# Antibody Fv mutations against a T9SS C-terminal target domain-containing protein

The Fv covers a patch of strands and loops, edged by a short helix, on a T9SS C-terminal target domain-containing protein from Ignavibacteriales. The patch is largely hydrophobic, with charged side chains around its rim. All structures here are predicted, and each reported effect comes from a model's assessment of the interface, not from measurement.

Target: MRMDGNIMSIWTALIDDSQLATGIEQEQHVPSEFRLYQNYPNPFNPETTISYDLKEPAHIQLKVYNVLGLEIATLVDESKQPGNYKVTVNARHLERSREMASGVYVYRLTTGKSEAVCKMVYLK

Starting Fv: VH: QVQLVESGGGVAQPGRSLRLSCAASGFTFSKYGMHWVRQAPGKGLEWVAGINSLLDIAYYTDSVKGRFTISRDNSRSTLYLDINSLRAEDTAVYYCARLRVLDGEGYFDLWGLGTLVTVSS VL: DIQVTQSPSSLSAFVGDRVTITCRASQGIDSLLNWYQQKPGRAPKLLISSNFRLQRGVPSRFTASGSGTHFTLTISSLQPEDFATYYCQQIPYSLTLAFGGGTKVDIK

The two are predicted to dock like this:
Amino acid sequence: MRMDGNIMSIWTALIDDSQLATGIEQEQHVPSEFRLYQNYPNPFNPETTISYDLKEPAHIQLKVYNVLGLEIATLVDESKQPGNYKVTVNARHLERSREMASGVYVYRLTTGKSEAVCKMVYLK
Amino acid sequence: QVQLVESGGGVAQPGRSLRLSCAASGFTFSKYGMHWVRQAPGKGLEWVAGINSLLDIAYYTDSVKGRFTISRDNSRSTLYLDINSLRAEDTAVYYCARLRVLDGEGYFDLWGLGTLVTVSS
Amino acid sequence: DIQVTQSPSSLSAFVGDRVTITCRASQGIDSLLNWYQQKPGRAPKLLISSNFRLQRGVPSRFTASGSGTHFTLTISSLQPEDFATYYCQQIPYSLTLAFGGGTKVDIK
């Protein structure tokens, strides 16, 4: 007899004569859509938070551009599970922060299949 | 072929308005930032306005802010410049230009032939 | 704001001469400069993009060099078709787009 000490499996393993009963798995709040939210605060100085939802596993990129389309920074570049996410951004700590004037900037979230774009206002 | 063709130039009195158009062909217009660059007779090149491909955000040189409006219609692959409150110093050939971004650098890799705007009383 | 100044404003040279055009930025820049050629009555044409990339159809007698605040365009052996005005340009991240004032190259 093998009793699994793993917390996730202990009460799913106690079902029957050698059969598993249902473990109660709490429903995760998996977003129903891919979504990029407006940053807050906006305008910001020097910090803001960018929120986004993933409905499925994906390798994502979240990048900041100036209005010419030149890349200022990569905020996220990694694989993520479905969920709700937040990234706190400090304009003074970005890769090209010395080149950031007050003005309009664009942030873009991409996956292999989807993209979304929002604008934000930096007040230095 | 890949090209940009401007139109809509002409002679205008000060204080009047004109609309310039730039028809793009041979490339995916909606993927590029588009710009207007002008050149007064006998003078150098002056950047006027741009509109990005990300969110159609417009930006302008200081001397034209509040008077000029850049816009685009991606379904017709056409860039516009609405020139209001014309002044004598707006007399120039107006070029449409495509901004290419590669390796974090930008440059104008495609130009139209230009359209002349003459402002005279 | 980054300002770009170009020198000389004009020059005259013989066919076969080596010609050098200078462009200076007011601050050191991460970006490389672009170079454009404009023949009389014609639209500008991109000659060399950043990272010194010679555009398709541009003869190898054109070269660009420089870094920081000092950049040059060199024509190693001037040809009759090279009579034009040359412009440098930097597109800074601060959104102040600027062309150099231009260098007119005439035949002697």

Numbering is sequential along each chain. Antibody residues are marked VH or VL, and unmarked residues belong to the target. Each design is compared with its parent, the best design so far, beginning with the starting Fv.

Design 1. Phenylalanine in place of VH Leu55, with isoleucine in place of VL Leu97, is expected to reduce affinity. In CDR-H2, the ring meets the same strand residues as leucine: Val106, Val117, Cys118 and Lys119. The CDR-L3 isoleucine still rests on Leu68. However, VH Leu54 loses Tyr65 and Val106, and VH Ile57 loses Lys119, so the bulkier ring may displace its neighbours.

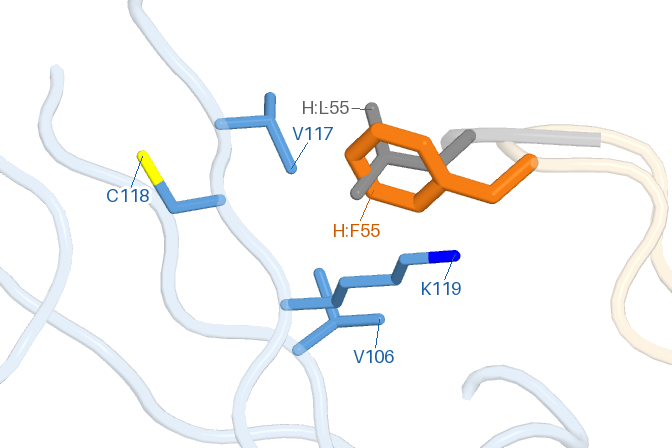
VH Leu55 to phenylalanine beside Val106, Val117, Cys118 and Lys119, with the old side chain gray, the new one orange and target residues blue. Dashes in these pictures mark polar contacts in a single prediction; only those that persist from model to model count as bonds in the text.

Design 2. With glutamine in place of VH Gly104 and phenylalanine in place of VL Ile91, predicted affinity is about the same. Both original residues only graze the target. The CDR-H3 glutamine now hydrogen-bonds to Arg96, and the CDR-L3 phenylalanine packs against Leu70. VL Tyr93 gives up its packing with Ile72 and Arg96, perhaps cancelling these gains.

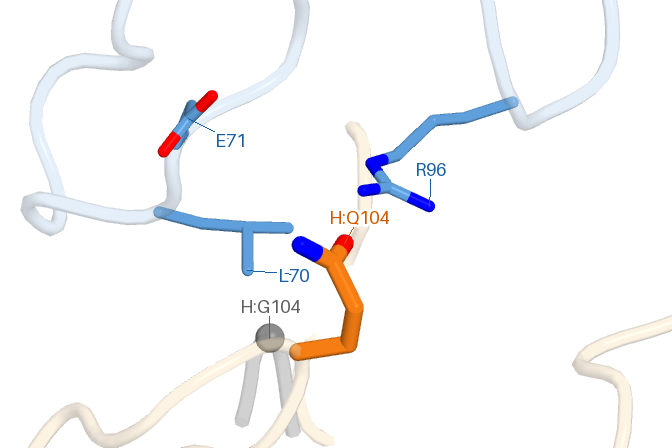
VH Gly104 to glutamine, with Leu70, Glu71 and Arg96.

Design 3. Alanine in place of VH Gly104 makes little difference to predicted binding. Glycine brushes Leu70, and alanine extends that light contact to Glu71 and Arg96. VH Asp103 gains a backbone hydrogen bond with Glu71, but this brings two negative charges together, and VL Tyr93 loses Leu70 and Ile72.

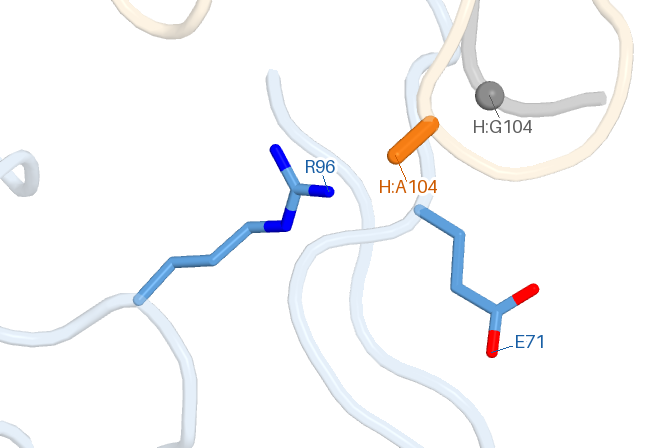
VH Gly104 to alanine, with Glu71 and Arg96.

Design 4. Phenylalanine in place of VH Leu99 is expected to enhance affinity. Both side chains pack against Leu68 from CDR-H3, but the broader ring may cover this hydrophobic loop residue more fully. VL Asp30 also no longer sits near the like charge of Glu99. This design becomes the parent.

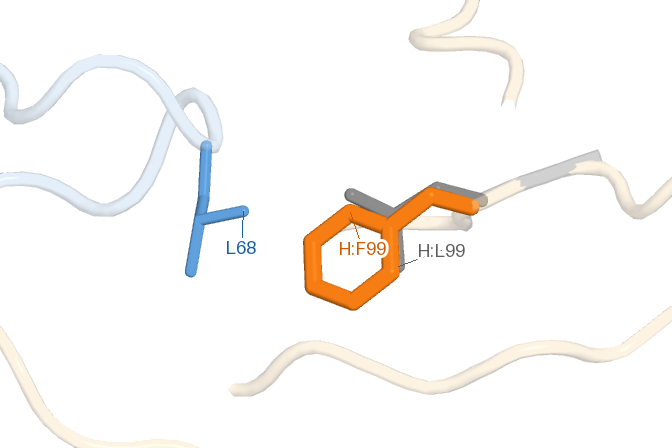
VH Leu99 to phenylalanine, with Leu68.

Design 5. Asparagine in place of VL Asp30 leaves expected affinity essentially unchanged. In this parent, the CDR-L1 aspartate forms salt bridges with Arg96 and Arg98. The neutral amide trades them for a hydrogen bond to Glu99, while VL Leu95 loses Val67. The salt bridges seem to contribute little, possibly because they lie at the rim.

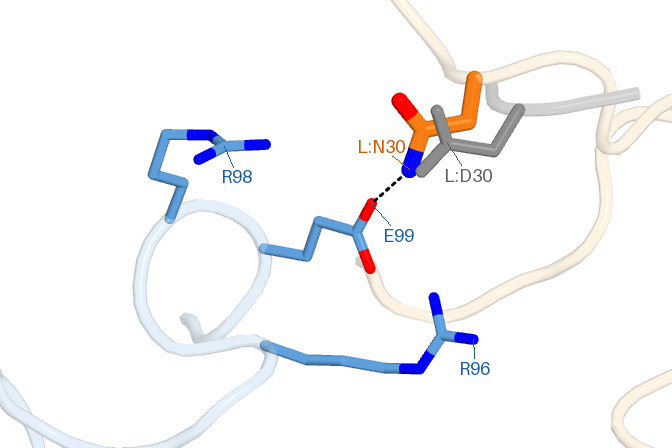
VL Asp30 to asparagine, with Arg96, Arg98 and Glu99.

Design 6. With serines in place of VL Pro92 and VL Leu95, the Fv is more likely to bind, by the model. In CDR-L3, the proline only skims Asn66, Leu68 and Leu70, and the leucine packs against Val67. VL Ser92 now makes a backbone hydrogen bond to Asn66, while VL Ser95 lies against Asn66 and hydrogen-bonds to the Val67 backbone. Small polar residues may suit this loop's polar groups, though neither mutation can be credited alone. VL Asp30 returns to Glu99 and packs against it. Both serines are carried forward in the new parent.

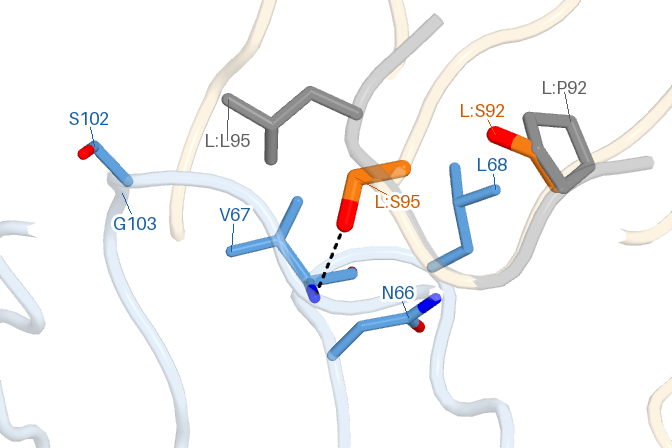
VL Pro92 and VL Leu95 to serine, with Asn66, Val67 and Leu68.

Design 7. Isoleucine in place of VL Leu32 has no clear effect on predicted affinity. Either isomer gives Leu70 a hydrophobic partner in CDR-L1. VL Ser95 gains contact with Leu68, while VH Val101 loses Gly69 and VL Ser92 loses its bond to Asn66.

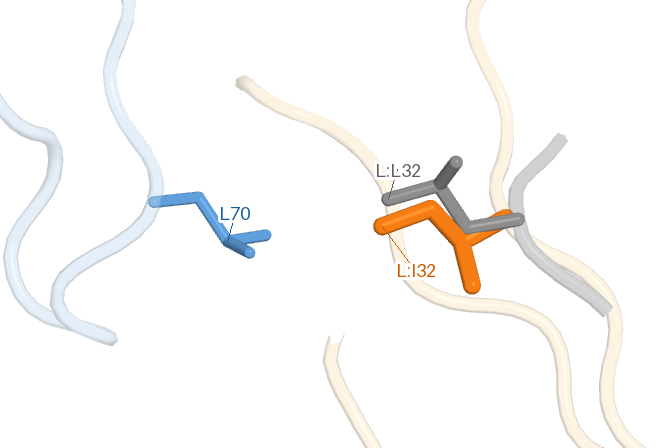
VL Leu32 to isoleucine, with Leu70.

Design 8. Phenylalanine in place of VH Leu55 and aspartate in place of VL Thr96 make binding less likely, by the model. The ring keeps leucine's strand contacts, but again VH Leu54 loses Tyr65 and VH Ile57 loses Lys119, although it picks up Val104. In CDR-L3, threonine grazes Leu68, whereas aspartate finds no lasting partner. The repeated losses suggest a poor fit for the ring, but the added charge could also contribute.

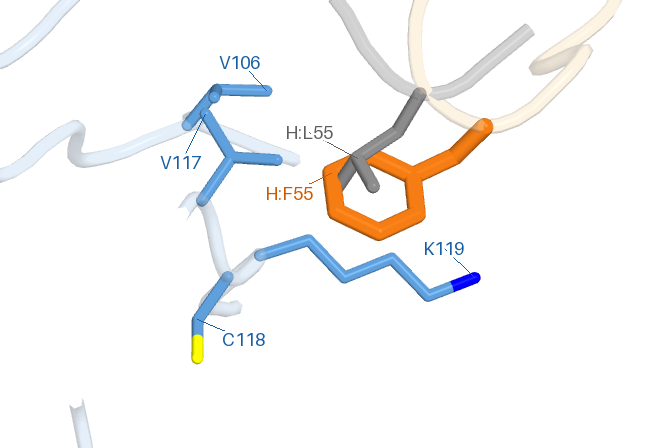
VH Leu55 to phenylalanine, with Val106, Val117, Cys118 and Lys119.

Design 9. Proline in place of VH Ile57 is expected to reduce affinity sharply. The CDR-H2 isoleucine spans Val67 and Lys119, while proline reaches only Val67. VH Asn52 gains packing with Val67, but VH Leu55 loses Val106 and VL Ser92 loses its bond to Asn66. Proline restricts the backbone and lacks an amide hydrogen, so it may reshape the loop.

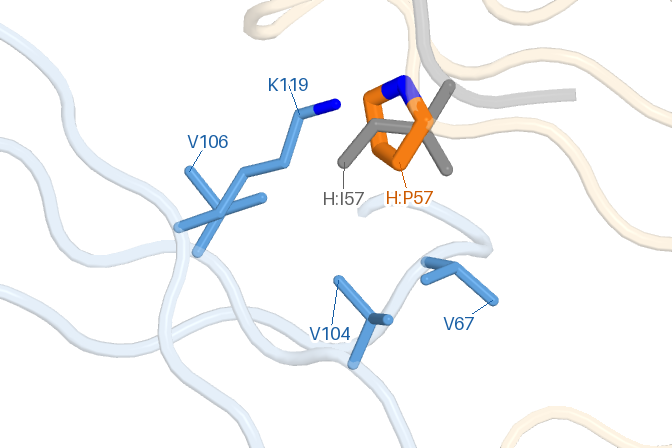
VH Ile57 to proline, with Val67, Val104, Val106 and Lys119.

Design 10. Asparagine in place of VL Asp30 and histidine in place of VL Phe52 leave the Fv about as likely to bind, by the model. Asparagine replaces the like-charge contact with Glu99 by a hydrogen bond, but VL Ser95 loses its bond to Val67. Neither ring at the CDR-L2 position makes a stable target contact.

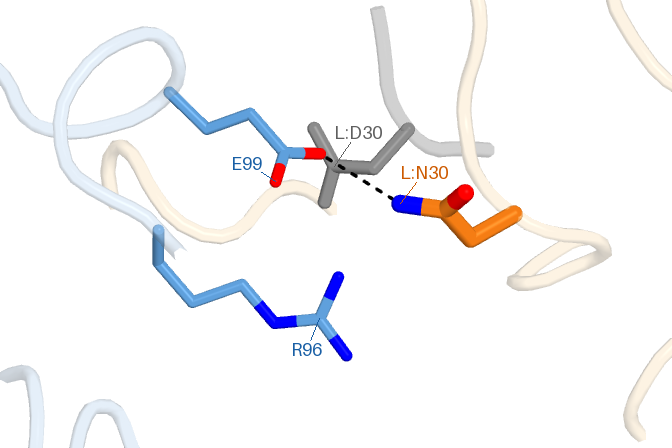
VL Asp30 to asparagine, with Arg96 and Glu99 and the old binder overlaid on the new pose.

Design 11. Predicted affinity holds steady with serine in place of VH Gly104 and valine in place of VL Asp30. Serine loses glycine's faint contact with Leu70. Valine removes the negative charge beside Glu99 and scarcely reaches that residue. Both CDR-L3 serines lose their hydrogen bonds, which may offset any relief from repulsion.

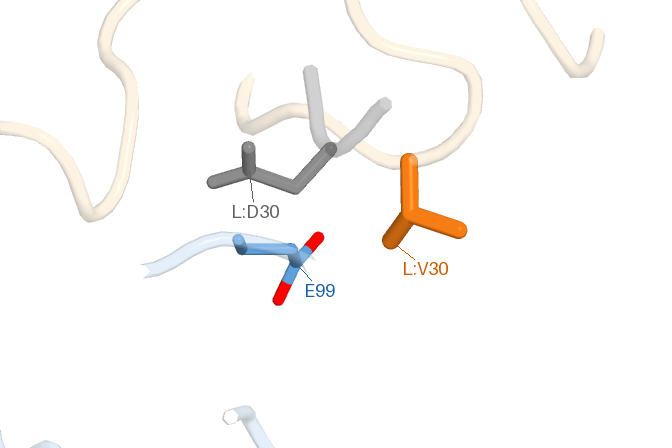
VL Asp30 to valine, with Glu99.

Design 12. Phenylalanine in place of VH Leu55, paired with histidine in place of VH Tyr59, is expected to reduce affinity. The phenylalanine keeps Val117 and Lys119 but loses Val106 and Cys118. Further along CDR-H2, histidine covers Val67 and Leu68 as tyrosine does. Phenylalanine at VH 55 is common to three designs with lower predicted affinity, which makes it the likely cause, though it is never tested alone.

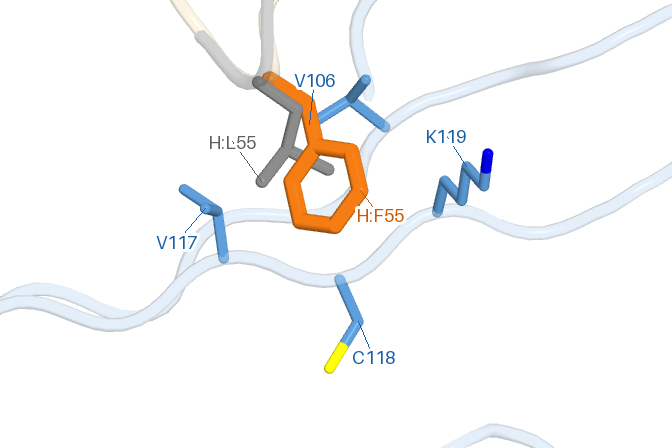
VH Leu55 to phenylalanine, with Val106, Val117, Cys118 and Lys119.

Design 13. Glutamine in place of VL Ser95 is neutral for predicted affinity. The longer side chain gives up serine's packing with Asn66 and bond to Val67, and only grazes Leu68. VH Ile57 also loses Val67. In apparent compensation, VH Tyr59 hydrogen-bonds to the Val67 backbone and VL Ser94 packs against Met100 and Ala101.

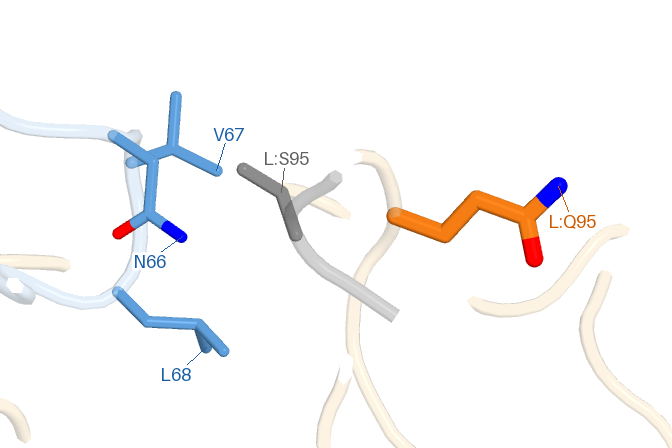
VL Ser95 to glutamine, with Asn66, Val67 and Leu68.

Design 14. Serine in place of VL Thr96 leaves the expected affinity where it is. Both residues make only marginal contact with Leu68, so threonine's methyl group appears dispensable.

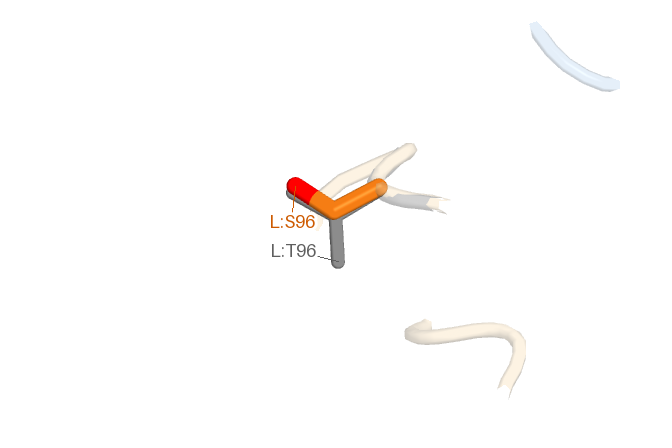
VL Thr96 to serine, with no target residue close enough to draw.

Design 15. With aspartate in place of VH Leu55 and histidine in place of VH Val101, the Fv is far less likely to bind, by the model. Aspartate abandons leucine's strand packing and only brushes Val117 and Lys119, a charge being poorly suited to this largely nonpolar surface. The CDR-H3 histidine keeps valine's contact with Gly69 and hydrogen-bonds to its backbone, but loses Leu70. Both CDR-L3 serines also lose their hydrogen bonds. Lost hydrophobic packing at either mutated site could explain the drop.

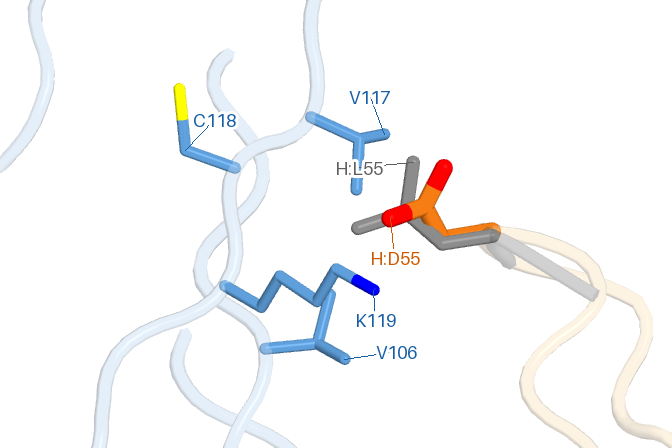
VH Leu55 to aspartate, with Val106, Val117, Cys118 and Lys119.

Design 16. Glycine in place of VL Asp30 brings no appreciable change in predicted affinity. Both the packing and the like-charge contact with Glu99 disappear, as does the bond from VL Ser95 to Val67. This position seems to need no particular side chain.

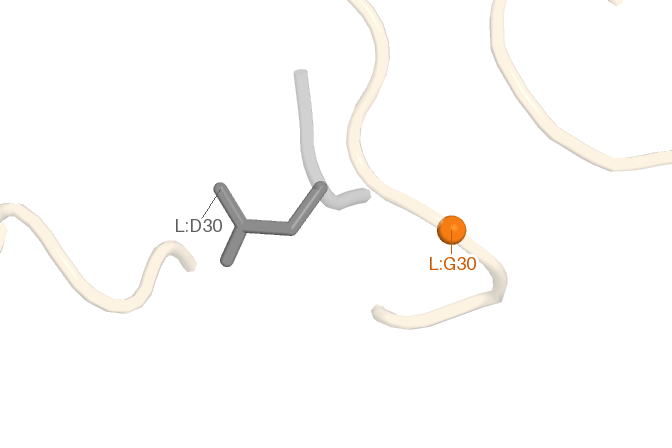
VL Asp30 to glycine, with the old binder overlaid on the new pose and no target residue close enough to draw.

The best design overall is design 6, carrying VH Phe99, VL Ser92 and VL Ser95. Its interface is confidently predicted, and it is far more likely to bind than the starting Fv, by the model.

Final Fv: VH: QVQLVESGGGVAQPGRSLRLSCAASGFTFSKYGMHWVRQAPGKGLEWVAGINSLLDIAYYTDSVKGRFTISRDNSRSTLYLDINSLRAEDTAVYYCARFRVLDGEGYFDLWGLGTLVTVSS VL: DIQVTQSPSSLSAFVGDRVTITCRASQGIDSLLNWYQQKPGRAPKLLISSNFRLQRGVPSRFTASGSGTHFTLTISSLQPEDFATYYCQQISYSSTLAFGGGTKVDIK

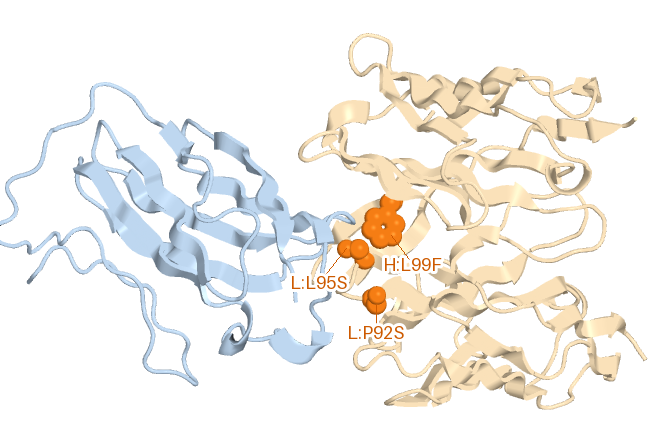
The final complex, with the target pale blue, the Fv pale orange and side chains that differ from the start as orange spheres.

The predictions favor hydrophobic cover for the target loop from Asn66 to Leu70. VH Phe99 and VH Tyr59 set aromatic rings against Leu68, while VH Val101, VL Leu32 and VL Tyr93 meet Leu70. The loop's polar groups take hydrogen bonds from VH Asn52, VL Tyr93 and the serines at VL 92 and 95. The serines are favored as a pair, although glutamine also serves at VL 95.

On the strands, the predictions favor aliphatic side chains, with VH Leu54 over Tyr65 and Val106, VH Leu55 across Val106 and Val117 to Lys119, and VH Ile57 between Val67 and Lys119. They argue against proline at VH 57 and, from combined mutations only, against phenylalanine or aspartate at VH 55 and possibly histidine at VH 101. VL 30 and VH 104 tolerate several side chains, and their new hydrogen bonds to the charged rim bring no predicted gain.